# Mutations at the interface of a minibinder and GreA

The binder covers a surface of the target assembled from strands, loops and short stretches of helix, where aromatic and aliphatic side chains lie among acidic and basic ones. The target is transcription elongation factor GreA from Candidatus Phytoplasma phoenicium, possibly a single domain of it, and the binder is a helical protein of 88 residues. All structures and outcomes described here come from computation, and none has been measured.

Target sequence: MQNILKNVKIIFTSSENKKIYIGKTVYLKFLNTSEPNQLVYLVGALEADPFENKISIESPLGQSLKGCEAGDQVLVKTEKGKNFKVEILKVE

Starting binder sequence: SSIPTLYAILLRAAREGGPFHGRAIIEHPPVARRILIVLEAFSLDFLSREEAVRILRRVVEENVKSPEDRRALFIAALRALDEMEKNQ

Predicted complex (target, then binder):
């Protein structure tokens, strides 16, 4: 048990905590639209829930955010809608 | 898209299925609002179409008792998705 807990703490303090992946909370600013800033939770496809701001990592937005960090500006391209740009304000 | 615009799309899509479908939207305001939230998330690419359809089905099944109203609301929502894809 103690070794597992130590390893968990090391993971939580690693520089990978800056990058967006499933499980992260992300603060977004929309740059090319009139949408207000959004707080979103990245989840798996079956857990997507727009009523709780849970965005699937497999959605067009989720895929565009994957691996990015705070300060990045990301162009989201999709076939069904206009391309739009977001700025990542914070990742937790 | 704004909520008033999405509501107009939803209601127009429902009425293409007949007057019963339009009435189902008008008679279930809380469910219509939840459908609009899903449509807005889809328009922002927060959801793939498959995810949107799954969530829309859950919304009507969990919140509408009448099987006929569930079907009408679900079909209207699907037509609204199709319309949004055509417009963008």
């Amino acid at each position: 048990m103690q070794n597992i807990l130590k390893n968990v703490k090391i993971i939580f303090t690693s520089s990978e905590n800056k990058k967006i992946y499933i499980g992260k909370t992300v603060y977004l600013k929309f740059l090319n639209t009139s949408e207000p800033n959004q707080l979103v939770y990245l989840v798996g496809a079956l857990e997507a829930d727009p009523f709780e701001n849970k965005i699937s990592i497999e959605s067009p937005l989720g895929q565009s955010l994957k691996g990015c960090e705070a300060g990045d500006q990301v162009l989201v391209k999709t076939e069904k809608g206009k391309n739009f740009k977001v700025e990542i304000l914070k990742v937790e | 898209s704004s909520i008033p615009t999405l509501y107009a799309i939803l209601l127009r899509a429902a009425r293409e299925g007949g007057p019963f479908h339009g009435r189902a939207i008008i008679e279930h305001p809380p469910v219509a609002r939840r459908i609009l939230i899903v449509l807005e998330a889809f328009s922002l690419d927060f959801l793939s179409r498959e995810e949107a359809v799954r969530i829309l089905r859950r919304v009507v099944e969990e919140n509408v008792k009448s099987p006929e109203d569930r079907r009408a609301l679900f079909i209207a929502a699907l037509r609204a998705l199709d319309e949004m894809e055509k417009n963008q």

Each candidate is made from, and compared with, the template, meaning the best design so far. Mutations always refer to the binder.

## Helix 3 against target P50 and F51

The first candidate carries I37L, and its predicted affinity falls below that of the template. In helix 3, binder I37 rests against target F51, as do binder R34 and V38. With leucine there, the complex can no longer be modelled with confidence. The two side chains have the same volume but branch at different points, so shape may matter here, although there are no reliable new contacts to confirm it.

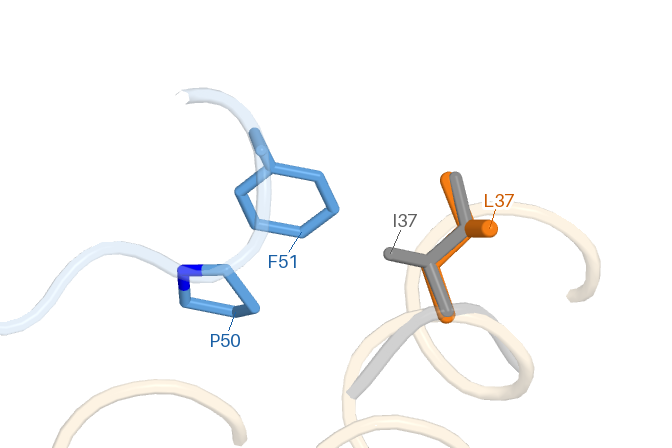
The I37L site with target P50 and F51; in all close-ups the old side chain is gray, the new one orange and the target's residues blue. Here and below, any dashes link polar atoms that lie close in one sampled model; some don't hold up in repeat predictions, and the text doesn't count them.

For A41V, the predicted binding outlook is negative. Binder A41, a turn further along the helix, lies against target P50, and the valine variant has no trustworthy pose. One plausible reading is that the proline ring leaves room for a methyl group but not for a branched side chain.

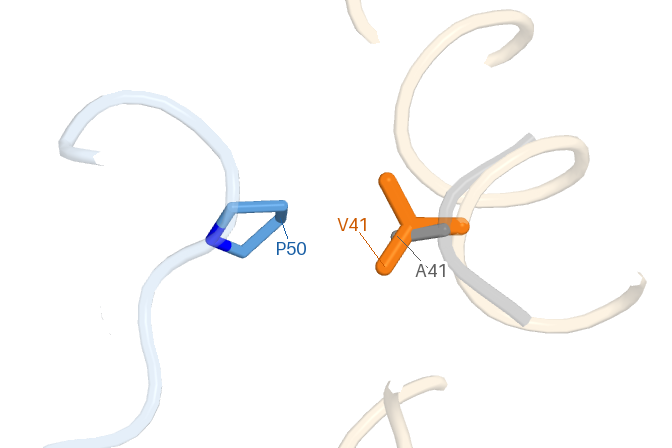
A41V, drawn with target P50.

## The loop along target E58 to L61

The S48T variant is predicted to bind more strongly than the template. Binder S48, in the loop between helices 3 and 4, only grazes target P60, whereas threonine lightly touches target E58 and S59. Binder E51 also comes to rest on target A48. Threonine keeps the hydroxyl and adds a methyl group, which may settle the loop and the adjoining helix. S48T enters the template.

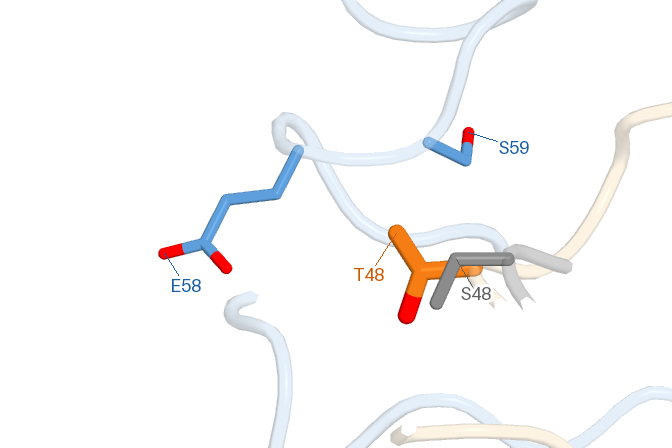
S48T beside target E58 and S59.

The D45G variant is modelled as binding far better, and it is kept. In the same loop, binder D45 leans on target P60 and T78, forms a salt bridge with target K80 and makes a backbone-to-backbone hydrogen bond with target L61. Glycine gives up the side-chain contacts, keeps the bond to L61 and adds a backbone hydrogen bond to target S59. Binder T48 now sits against target E58, while binder F42 leaves target K80. Glycine's small size and conformational freedom probably let the loop fit the target more closely, a benefit that appears to outweigh the salt bridge.

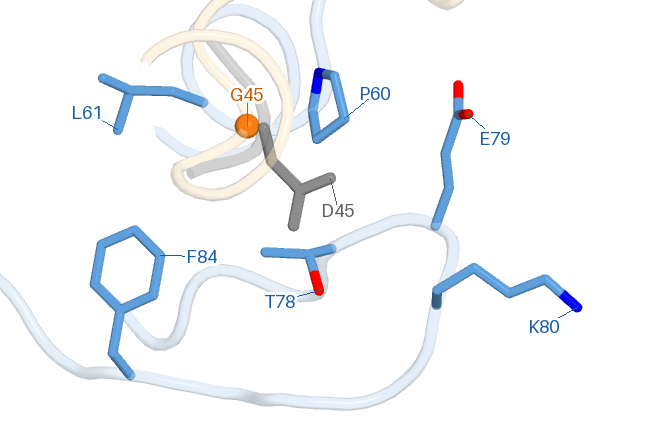
D45G among target P60, L61, T78, E79, K80 and F84.

## The flanks and the chain ends

With I37M, E40A, V59I and E85Y together, predicted binding is essentially unaffected, and the template stands. Binder M37 preserves the contact with target F51, so isoleucine is not the only residue that can make it. Binder A40 removes a negative charge near target E35, I59 in helix 4 only brushes target F51, and Y85 in helix 5 lies on target E79 where the glutamate lay on K80.

Elsewhere, binder L6 gains contact with target Q38 and backbone hydrogen bonds to target Q38 and N53. Binder L44 and I55 part from target E35 and P50 respectively, and binder G45 loses its bond to target S59. Gains and losses may cancel, but the individual effects cannot be separated.

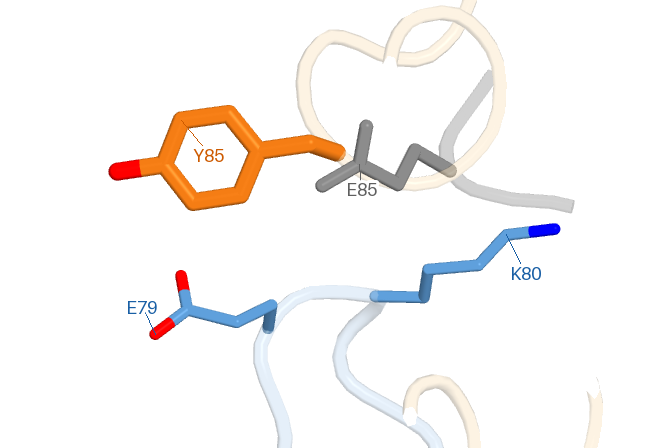
E85Y near target E79 and K80.

The binder is next altered by S1T, which leaves its predicted grip much as it was. The N-terminal serine makes a backbone hydrogen bond to target E35, while threonine bonds to target K82 instead, and binder F46 picks up target V40. A mobile chain end can probably swap polar partners at little cost. The mutation is not carried forward.

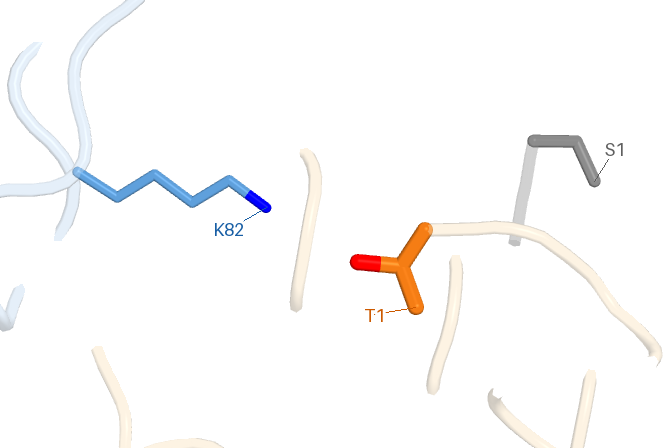
S1T with target K82, the old binder laid onto the new pose.

With Q88N, the template's computed affinity is retained. The C-terminal glutamine lies against target K80, and the shorter asparagine finds no steady partner. That contact seems to contribute little, and the template is unchanged.

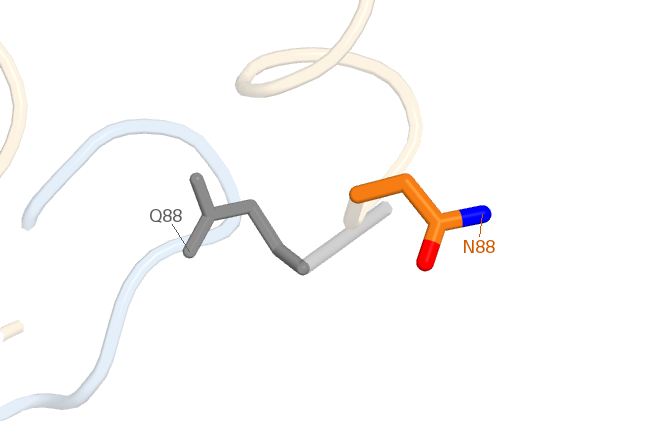
Q88N, with the old binder laid onto the new pose and no target residue close enough to be drawn.

For S2N, F42W, A72Y and Q88N in combination, the predicted outlook is positive, and all four join the template. Binder position 2, near the N terminus, and position 72, in helix 5, have no steady target contact before or after. In helix 3, binder F42 scarcely reaches target E79, whereas W42 hydrogen-bonds to it, as an indole NH can and a phenyl ring cannot. Binder N88 this time keeps the contact with target K80. The tryptophan offers the most visible explanation, but no candidate isolates it. Q88N is neutral alone, and indirect effects of the other two remain possible.

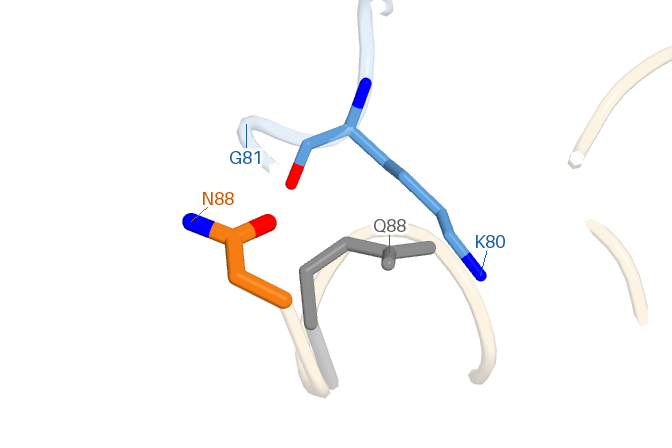
Q88N next to target K80 and G81.

## The end of helix 3, near target E35

The L44N variant is expected to bind about as strongly as the template and is set aside. Binder L44 rests on target E35. Asparagine loses this contact and just reaches target K82 and F84, while binder S43 gains a hydrogen bond to target K82. A small polar residue is evidently tolerated, perhaps because its neighbour compensates.

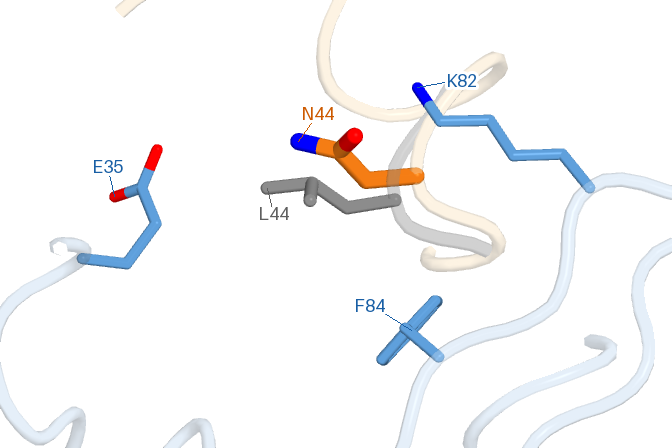
L44N with target E35, K82 and F84.

The L44F variant brings neither gain nor loss in predicted binding. Phenylalanine keeps the contact with target E35 and extends to target F84, and binder E51 is no longer close to the like charge of target E58. Both changes look favorable, yet neither registers. Since leucine, asparagine and phenylalanine perform alike, position 44 appears permissive, and leucine stays.

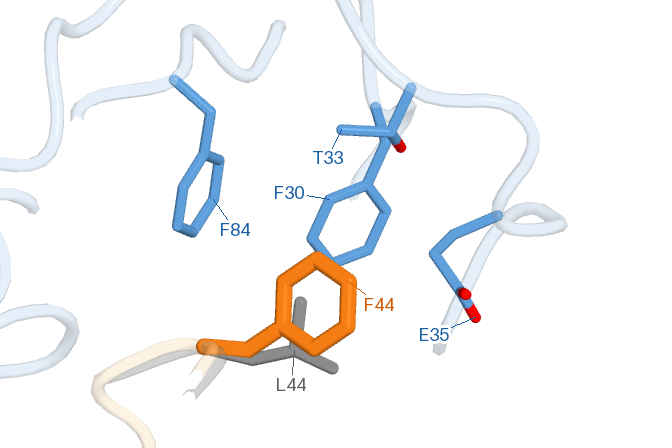
L44F among target F30, T33, E35 and F84.

## Helix 4 and the loop before it

As for E51Q, modelled binding is about the same. Binder E51, in helix 4, lies on target A45 and hydrogen-bonds to target S56, with its charge close to target E58. Glutamine removes that charge, keeps the bond to S56 and bonds to the backbone of target A45. However, binder T48 loses contact with target E58, and binder R54 with target L46. Either the repulsion is mild or these losses offset its relief. The template keeps glutamate.

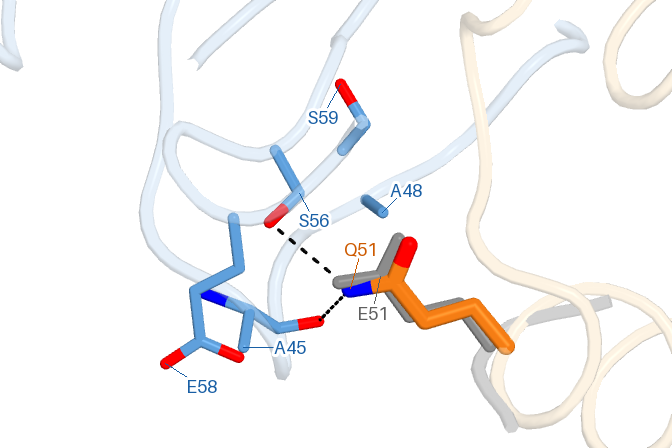
E51Q with target A45, A48, S56, E58 and S59.

When the binder is altered by R54D, its computed hold on the target is largely unchanged. Binder R54 reaches from helix 4 to bond with the backbone of target A45 and lie along target L46. The short aspartate does neither, and binder E51 again ceases to lie close to target E58. Tolerance of a charge reversal suggests that the arginine's contacts are dispensable. The mutation is not adopted.

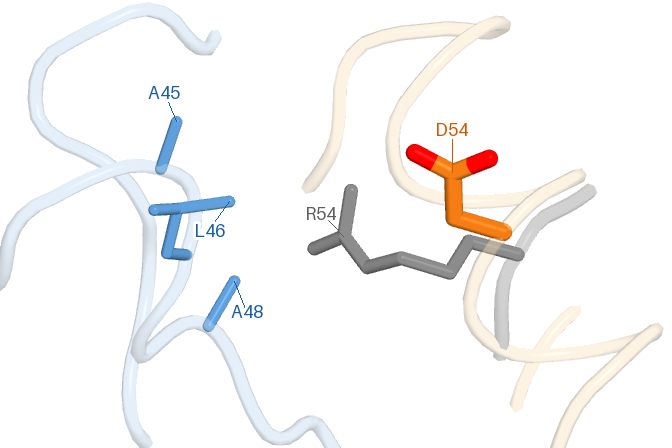
R54D near target A45, L46 and A48.

With F46H, predicted affinity stays near that of the template, which is retained. Binder F46 projects from the loop into a hydrophobic patch formed by target F30, V40, I55 and L61, and its backbone bonds to target S59. Histidine keeps that bond and the contacts with target I55 and L61, but loses F30 and V40. Meanwhile, the binder's own I55 gains contact with target A48. A smaller, more polar ring apparently covers enough of the patch.

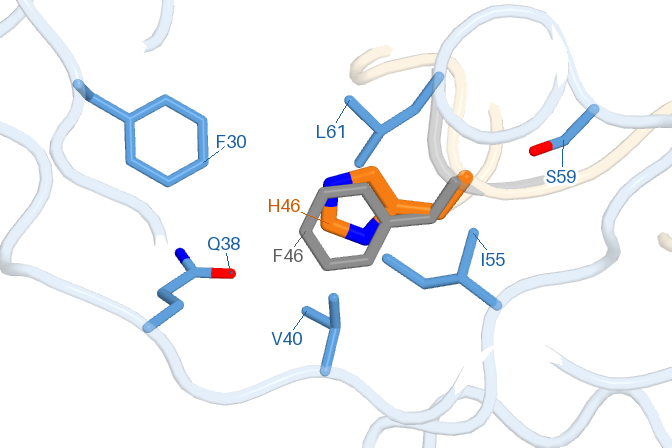
F46H amid target F30, Q38, V40, I55, S59 and L61.

For A24V, R33E, E51I and R70Q together, the predicted outlook is strongly negative, and the candidate is discarded. Binder positions 24, 33 and 70, in helices 2, 3 and 5, have no steady target contact in either form. Binder I51 rests on target A45 and A48, and although it removes the charge near target E58, it cannot hydrogen-bond to target S56.

The contacts of binder T48 with target E58 and binder R54 with target L46 also disappear, but they do so harmlessly with E51Q. Loss of the S56 bond, which glutamine preserves, is therefore the likelier cause at the interface. The other three mutations could also disturb the binder's fold or charge balance, so the blame remains uncertain.

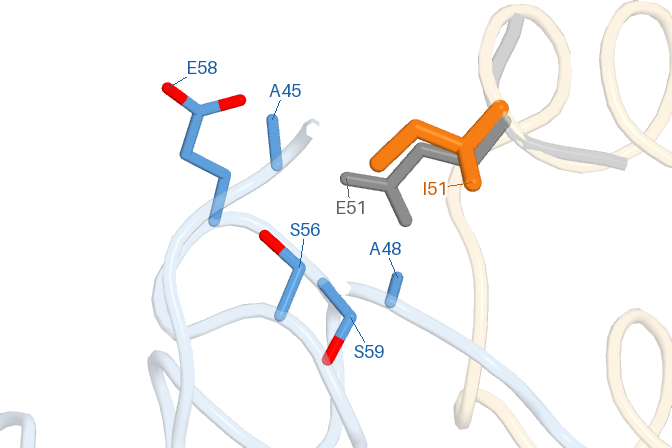
E51I with target A45, A48, S56, E58 and S59.

The F46V variant is predicted to bind less strongly than the template. Valine keeps the backbone bond to target S59, but within the hydrophobic patch it reaches only target I55. Binder E51 is no longer near target E58, which does not rescue the candidate. Histidine also forfeits target F30 and V40, without penalty, so the important difference is probably a flat ring long enough to reach target L61. Phenylalanine stays.

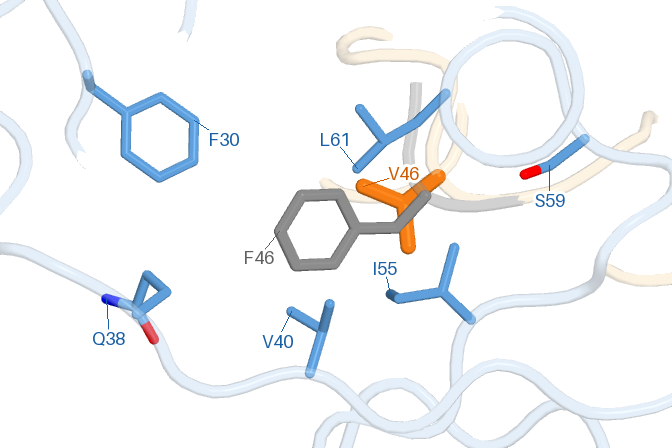
F46V amid target F30, Q38, V40, I55, S59 and L61.

The I55L variant is modelled as binding worse, and it is dropped. Binder I55, in helix 4, sits against target P50, and leucine does the same, so the contacts do not explain the result. The different branching may fit less well against the proline or within the binder itself.

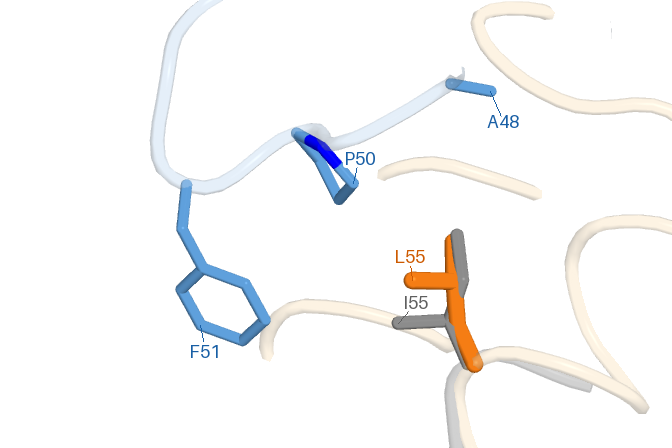
I55L beside target A48, P50 and F51.

On combining I9L, G45D, T48S and N88Q, predicted binding suffers greatly, and the template stands. Binder position 9, in helix 1, has no steady target contact with either residue, and position 88 touches target K80 with both. Binder D45 keeps the backbone bond to target L61, regains contact with target P60, hydrogen-bonds to target T78 and restores the salt bridge to K80, but loses the backbone bond to target S59. Binder S48 leaves target E58 and only skims S59 and P60, while binder W42 gains a backbone bond to target K80.

The candidate thus fares much worse despite its added polar contacts. It reverses D45G and S48T, each favorable alone, so the loop is the probable cause, although a contribution from I9L cannot be excluded.

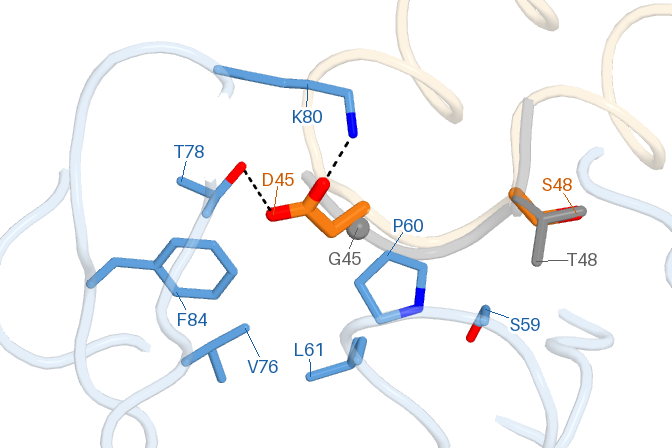
G45D and T48S with target S59, P60, L61, V76, T78, K80 and F84.

## What the GreA surface asks of a binder

The best design carries S2N, F42W, D45G, S48T, A72Y and Q88N. It is predicted to bind far better than the starting binder, and its interface is modelled with confidence.

Final binder sequence: SNIPTLYAILLRAAREGGPFHGRAIIEHPPVARRILIVLEAWSLGFLTREEAVRILRRVVEENVKSPEDRRYLFIAALRALDEMEKNN

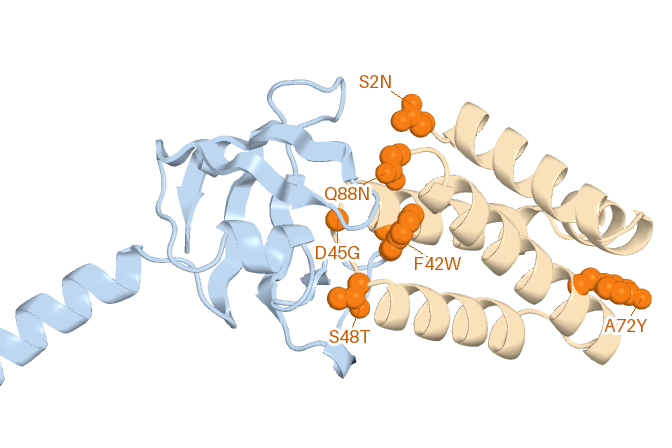
The whole final complex, with the target in pale blue, the binder in pale orange and the side chains that differ from the start as orange spheres.

The predictions favor, above all, a binder loop whose backbone lies along target S59 and L61. Glycine at binder position 45 is much preferred to aspartate, even though aspartate can pair with target K80. Position 48 does better with threonine than serine. Position 46 calls for a ring that reaches target I55 and L61: phenylalanine or histidine serves, while valine falls short.

Against target P50 and F51, the predictions favor the original close-fitting nonpolar residues, with isoleucine at binder positions 37 and 55 and alanine at 41. Leucine at 37 or 55 and valine at 41 are best avoided, conservative as they seem. More tentatively, because the evidence rests partly on combined mutations, they favor glutamate or glutamine at binder position 51 to bond with target S56, and tryptophan at 42 to bond with target E79.

Binder positions 1, 44, 54 and 88 tolerate the substitutions tried. On this surface, an extra peripheral contact or the removal of a nearby like charge is expected to matter less than the fit of the loop and of the nonpolar side chains around it.